Client: My target is the bacterial small ribosomal subunit protein uS9, and the site is a largely helical face with adjoining loops. The binder is an antibody Fv.

Target sequence: MEAVGRRKTSIARVRLFAGKTTTVSINEKPLAKYFPTKELQDIVVEPLKELKLSEHFGISVKVKGGGAHSQAEAIRHGLARTLVAYDITWRKSLKHAGFLKRDPRAKERRKFGLKKARKAPQWSKR

Starting design: VH: QVQLVQSGAEVKKPGASVKVSCKASGYSFLYYKMNWVRQATGQGLEWMGWMNPRIGNTGYAQKFQGRVTMTRNTSISTAYMELSSLRSEDTAVYYCARENFDVETGRPNEMDVWGQGTTVTVSS VL: QSVLTQPPSVSAAPGQKVTISCSGSSSIIGKYPVYWYQQLPGTAPKLLIYSNDKRPSGIPDRFSGSKSGTSATLGITGLQTGDEADYYCGTLDPSLNRGYVFGGGTKLTVL

Consultant: The structures and shifts in binding discussed here are all computed, not measured. H: and L: mark the binder's heavy and light chains, target residues have no prefix, and numbering is sequential along each chain. Each step starts from the baseline, the best design so far.

Client: If H:N109Y goes into CDR-H3, is the complex more or less stable?

Consultant: More stable, by prediction, so it enters the baseline. H:Asn109 rests against Lys52. Tyrosine keeps that contact and adds a hydrogen bond to the Leu53 backbone, probably thanks to its longer reach.

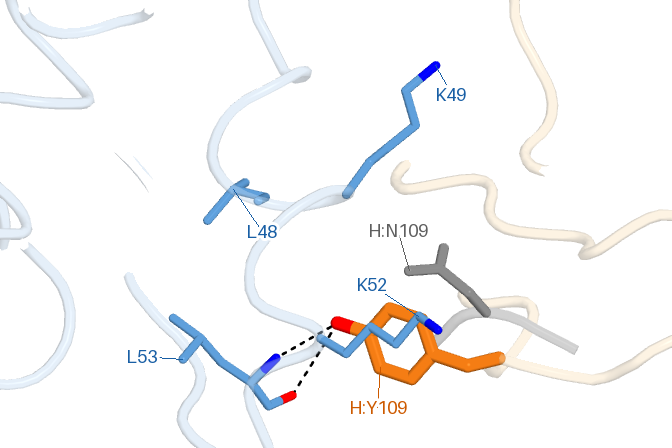
H:N109Y near Leu48, Lys49, Lys52 and Leu53, with the old side chain gray, the new one orange and target residues blue. Dashes in these pictures mark polar contacts in a single prediction; a bond that most other predictions lack is treated as absent in the text.

Client: Would H:I55F with L:K31L be expected to raise or lower binding?

Consultant: Lower it sharply, the prediction says, so the baseline stays. H:Ile55 in CDR-H2 sits against Ala97 and Phe99, and L:Lys31 in CDR-L1 against Ser54. The variant cannot be placed reliably on the target, so contacts cannot show which change is responsible.

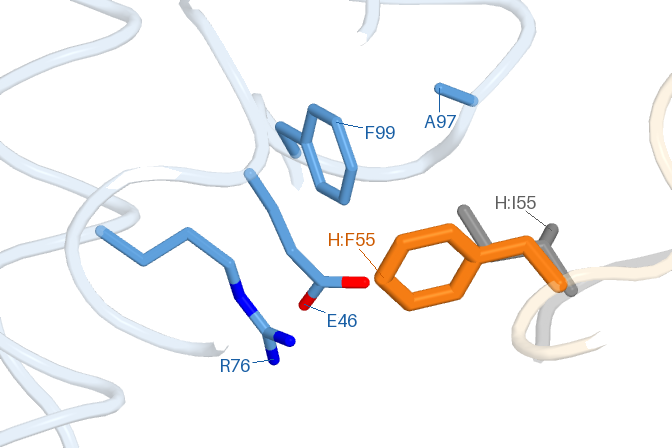
H:I55F overlaid on the baseline pose, near Glu46, Arg76, Ala97 and Phe99.

Client: Would L:P94R, in CDR-L3, leave the antibody binding any differently?

Consultant: Yes, more strongly in the model, and it is kept. Proline has no lasting contact, whereas arginine hydrogen-bonds to the Leu51 backbone and lies against Leu53. Nearby, L:Arg98 trades its own Leu51 bond for a salt bridge with Glu50 and hydrogen bonds to Ser93 and the Glu50 backbone. The benefit may come through both arginines.

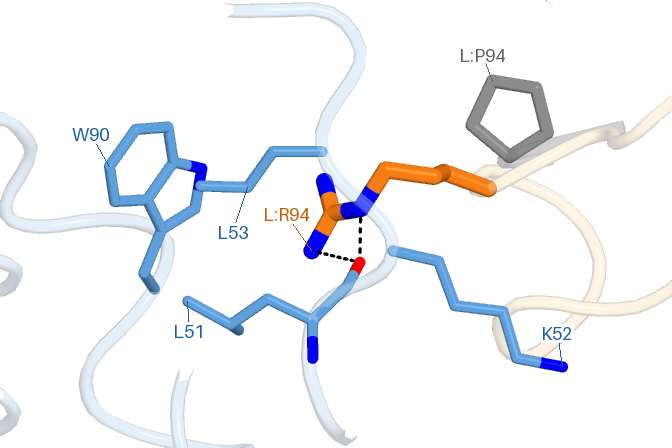
L:P94R near Leu51, Lys52, Leu53 and Trp90.

Client: Tell me whether L:K31F with L:R94S raises, lowers or preserves binding.

Consultant: It lowers predicted binding greatly, and neither is kept. L:Phe31 only grazes Ser54, and L:Ser94 loses the hold on Leu51 and Leu53. L:Arg98 gives up Glu50 and bonds to Leu51 again. Undoing that network plausibly hurts, though the two changes cannot be separated.

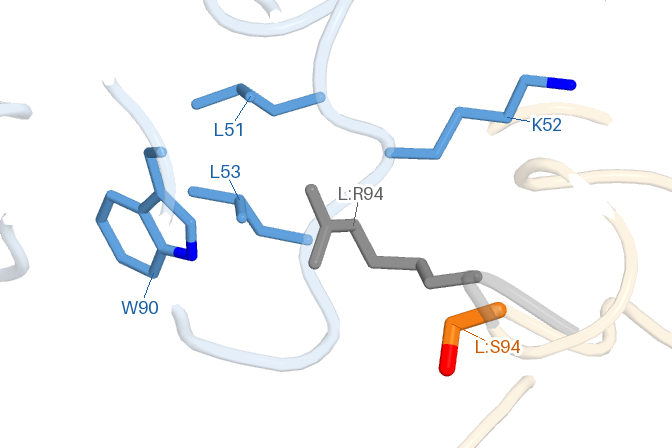
L:R94S near Leu51, Lys52, Leu53 and Trp90.

Client: Can you tell me whether H:P108L, in CDR-H3, damages the interface?

Consultant: No, it is predicted to benefit binding, and it joins the baseline. Proline makes no consistent contact and leucine merely brushes His56, so the contacts do not explain the gain. Replacing a rigid proline might let the loop settle differently.

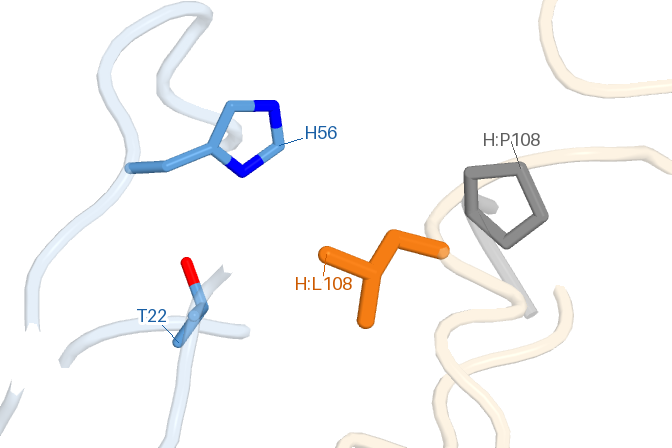
H:P108L near Thr22 and His56.

Client: What does H:N52K, in CDR-H2, do to affinity?

Consultant: It lowers predicted affinity steeply, so asparagine stays. H:Asn52 lightly touches Glu50, and a lysine might seem a natural partner for that acid, yet the variant has no dependable placement. Perhaps the longer chain lacks room.

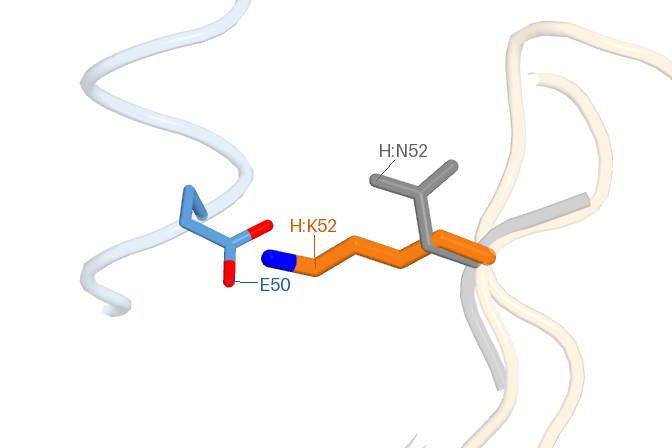
H:N52K overlaid on the baseline pose, near Glu50.

Client: With H:R54H in the same loop, is the complex more or less stable?

Consultant: Far less stable, as modelled, and the change is dropped. H:Arg54 lies along Glu46 and forms a salt bridge with it, despite the like charge of Arg76 nearby. Histidine still touches Glu46 and hydrogen-bonds to it, but a shorter, mostly neutral side chain apparently cannot replace the charge pair.

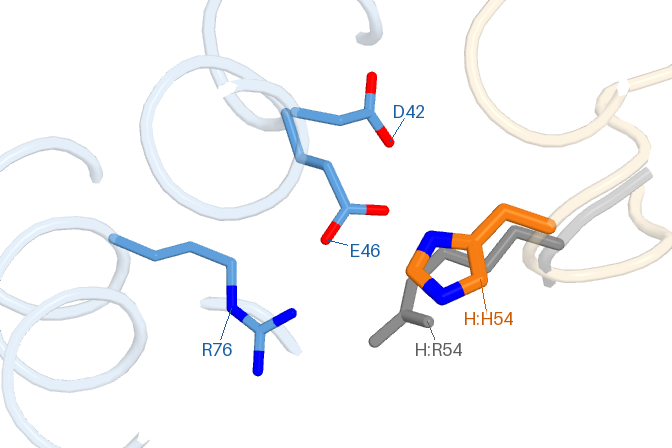
H:R54H near Asp42, Glu46 and Arg76.

Client: Should I expect H:Y32G with L:R98S to raise or lower binding?

Consultant: Lower it, going by the prediction, so the baseline holds. In CDR-H1, a faint touch of H:Tyr32 on Lys38 becomes a faint touch of glycine on Lys49. L:Ser98 keeps the backbone bonds with Glu50 and Lys52 but loses arginine's Glu50 salt bridge, Ser93 bond and Leu51 packing. Those losses look the likelier cause, though glycine could also loosen its loop.

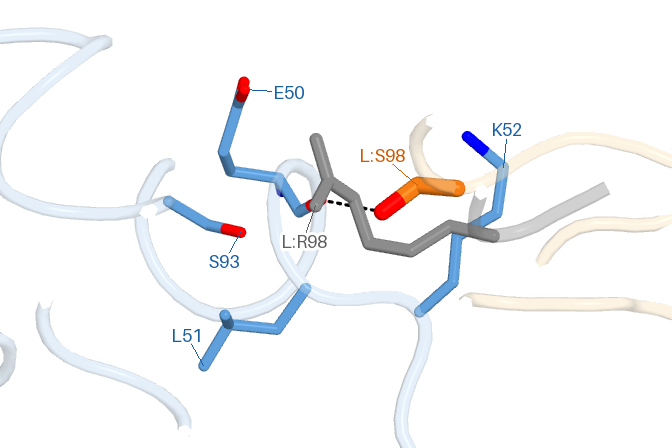
L:R98S near Glu50, Leu51, Lys52 and Ser93.

Client: Would H:R54D with L:K31I make the antibody bind any differently?

Consultant: Yes, much more weakly by prediction, and both are discarded. The baseline has the H:Arg54 salt bridge and a glancing contact between L:Lys31 and Ser54; the variant's position is too uncertain to read. Aspartate could well repel Glu46, but it is not tested alone.

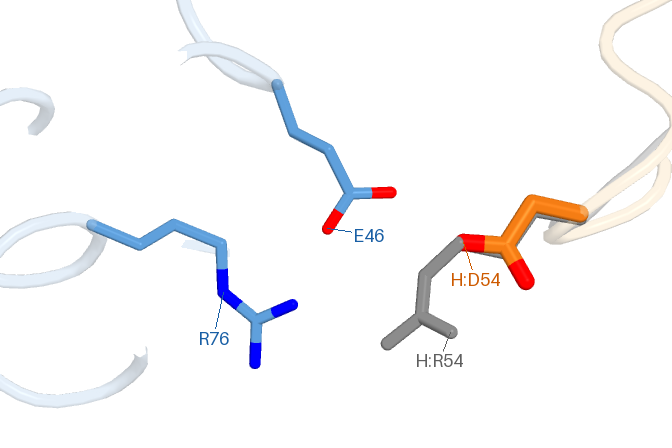
H:R54D overlaid on the baseline pose, near Glu46 and Arg76.

Client: Does H:N57D, in CDR-H2, raise, lower or preserve binding?

Consultant: It lowers computed binding, so it is left out. H:Asn57 hydrogen-bonds to Glu50. Aspartate bonds to His96 instead and puts a negative charge beside Glu50, while H:Ile55 loses Phe99. Since the two side chains have nearly the same shape, swapping a hydrogen-bond donor for a repelling charge is the probable cost.

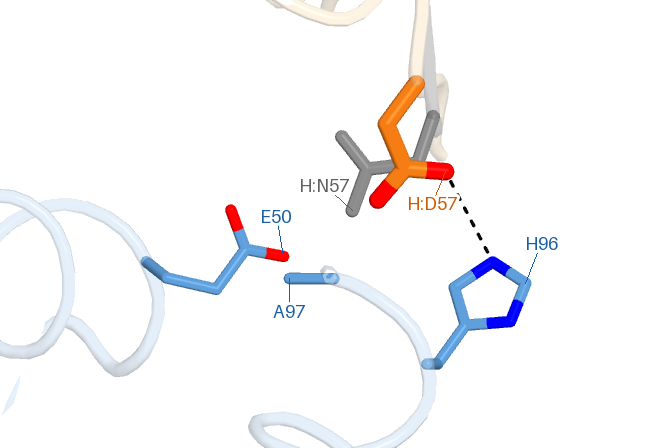
H:N57D near Glu50, His96 and Ala97.

Client: Can you say whether H:W50Y with H:I55V damages the interface?

Consultant: Yes, predicted binding suffers badly, and neither carries forward. In CDR-H2, H:Trp50 skims Glu50 and Lys52, while tyrosine hydrogen-bonds to Glu50. H:Val55 meets Ala97 where isoleucine meets Phe99, and L:Arg98 loses its Glu50 salt bridge and backbone bond. The new bond seemingly cannot repay those losses, whichever change causes them.

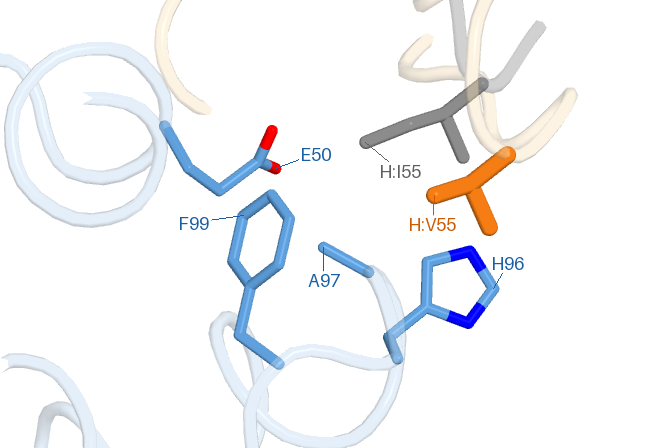
H:I55V near Glu50, His96, Ala97 and Phe99.

Client: What does L:R94Y do to affinity?

Consultant: It lowers modelled affinity, so arginine remains. Tyrosine only brushes Leu51, Lys52 and Leu53, without arginine's backbone bond. L:Arg98 again leaves Glu50, as with proline or serine here, which suggests that L:Arg94 helps position it.

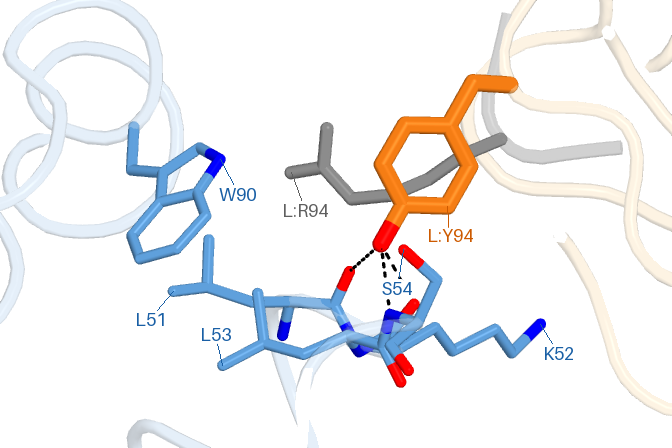
L:R94Y near Leu51, Lys52, Leu53, Ser54 and Trp90.

Client: If H:Y32N and L:L92Y go in together, is the complex more or less stable?

Consultant: More stable in the prediction, and both enter the baseline. In CDR-L3, L:Leu92 contacts just Lys52; tyrosine also lies against Leu53 and hydrogen-bonds to its backbone. H:Asn32 gives up the faint Lys38 contact, while neighboring H:Tyr31 gains Ile43 and Glu46, and H:Lys33 loses its Glu50 salt bridge. The new tyrosine is a tempting explanation, but the credit belongs to the pair.

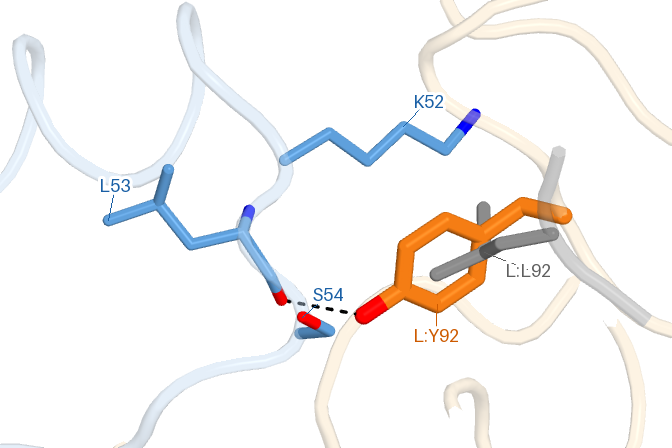
L:L92Y near Lys52, Leu53 and Ser54.

Client: Would L:P33F, in CDR-L1, be expected to raise or lower binding?

Consultant: It is expected to lower it greatly, so proline stays. L:Pro33 has no regular target contact, and phenylalanine reaches His56. However, L:Lys31 leaves Ser54, L:Tyr92 loses its Leu53 bond and H:Tyr109 comes off Lys49, while L:Arg94 picks up Asp87 and Thr89. The bulky ring may shift the whole fit.

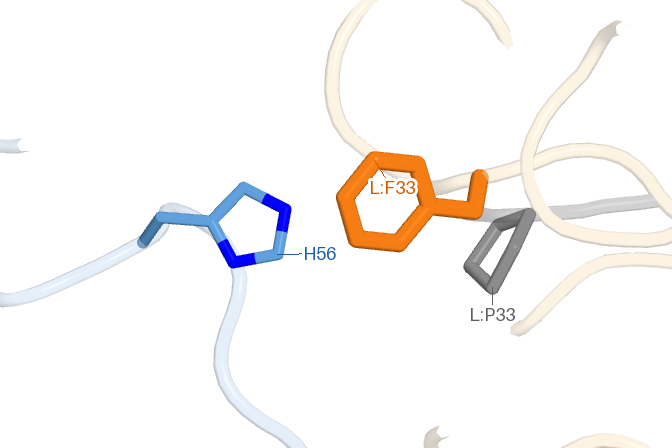
L:P33F near His56.

Client: Which design comes out best overall?

Consultant: The one carrying H:Y32N, H:P108L, H:N109Y, L:L92Y and L:P94R. Its predicted binding is far better than the start's, and its interface is modelled with confidence.

Its sequence: VH: QVQLVQSGAEVKKPGASVKVSCKASGYSFLYNKMNWVRQATGQGLEWMGWMNPRIGNTGYAQKFQGRVTMTRNTSISTAYMELSSLRSEDTAVYYCARENFDVETGRLYEMDVWGQGTTVTVSS VL: QSVLTQPPSVSAAPGQKVTISCSGSSSIIGKYPVYWYQQLPGTAPKLLIYSNDKRPSGIPDRFSGSKSGTSATLGITGLQTGDEADYYCGTYDRSLNRGYVFGGGTKLTVL

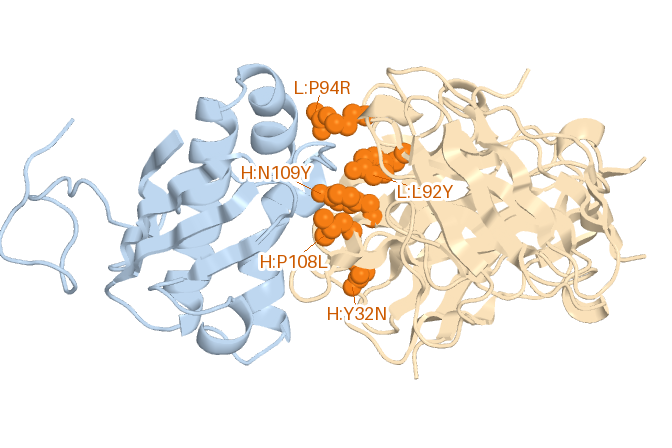
The whole final complex, with the target pale blue, the binder pale orange and side chains that differ from the start as orange spheres.

Client: So what does this target want from a binder?

Consultant: The predictions favor long side chains that both pack against the stretch from Leu48 to Leu53 and hydrogen-bond to its backbone. L:Tyr92, L:Arg94 and L:Arg98 do this, as does H:Tyr109, whose bond ends up on Leu48. All four touch Lys52, which also pairs with H:Glu99.

They favor positive charges or hydrogen-bond donors facing the acids: H:Arg54 for Glu46, and L:Arg98 and H:Asn57 for Glu50. Aromatic and nonpolar packing completes the interface, with H:Tyr31 along the helix from Glu39 to Glu46, H:Phe101 on Val45, Leu48 and Lys49, and H:Ile55 on Ala97 and Phe99.

They disfavor acids beside Glu46 or Glu50, replacing those three arginines, lysine at H:52 and phenylalanine at L:33. Changes at H:50, H:55 and L:31 fare poorly too, though they are seen only in pairs, as are aspartate at H:54 and serine at L:98. Be wary of any new contact that displaces the existing network.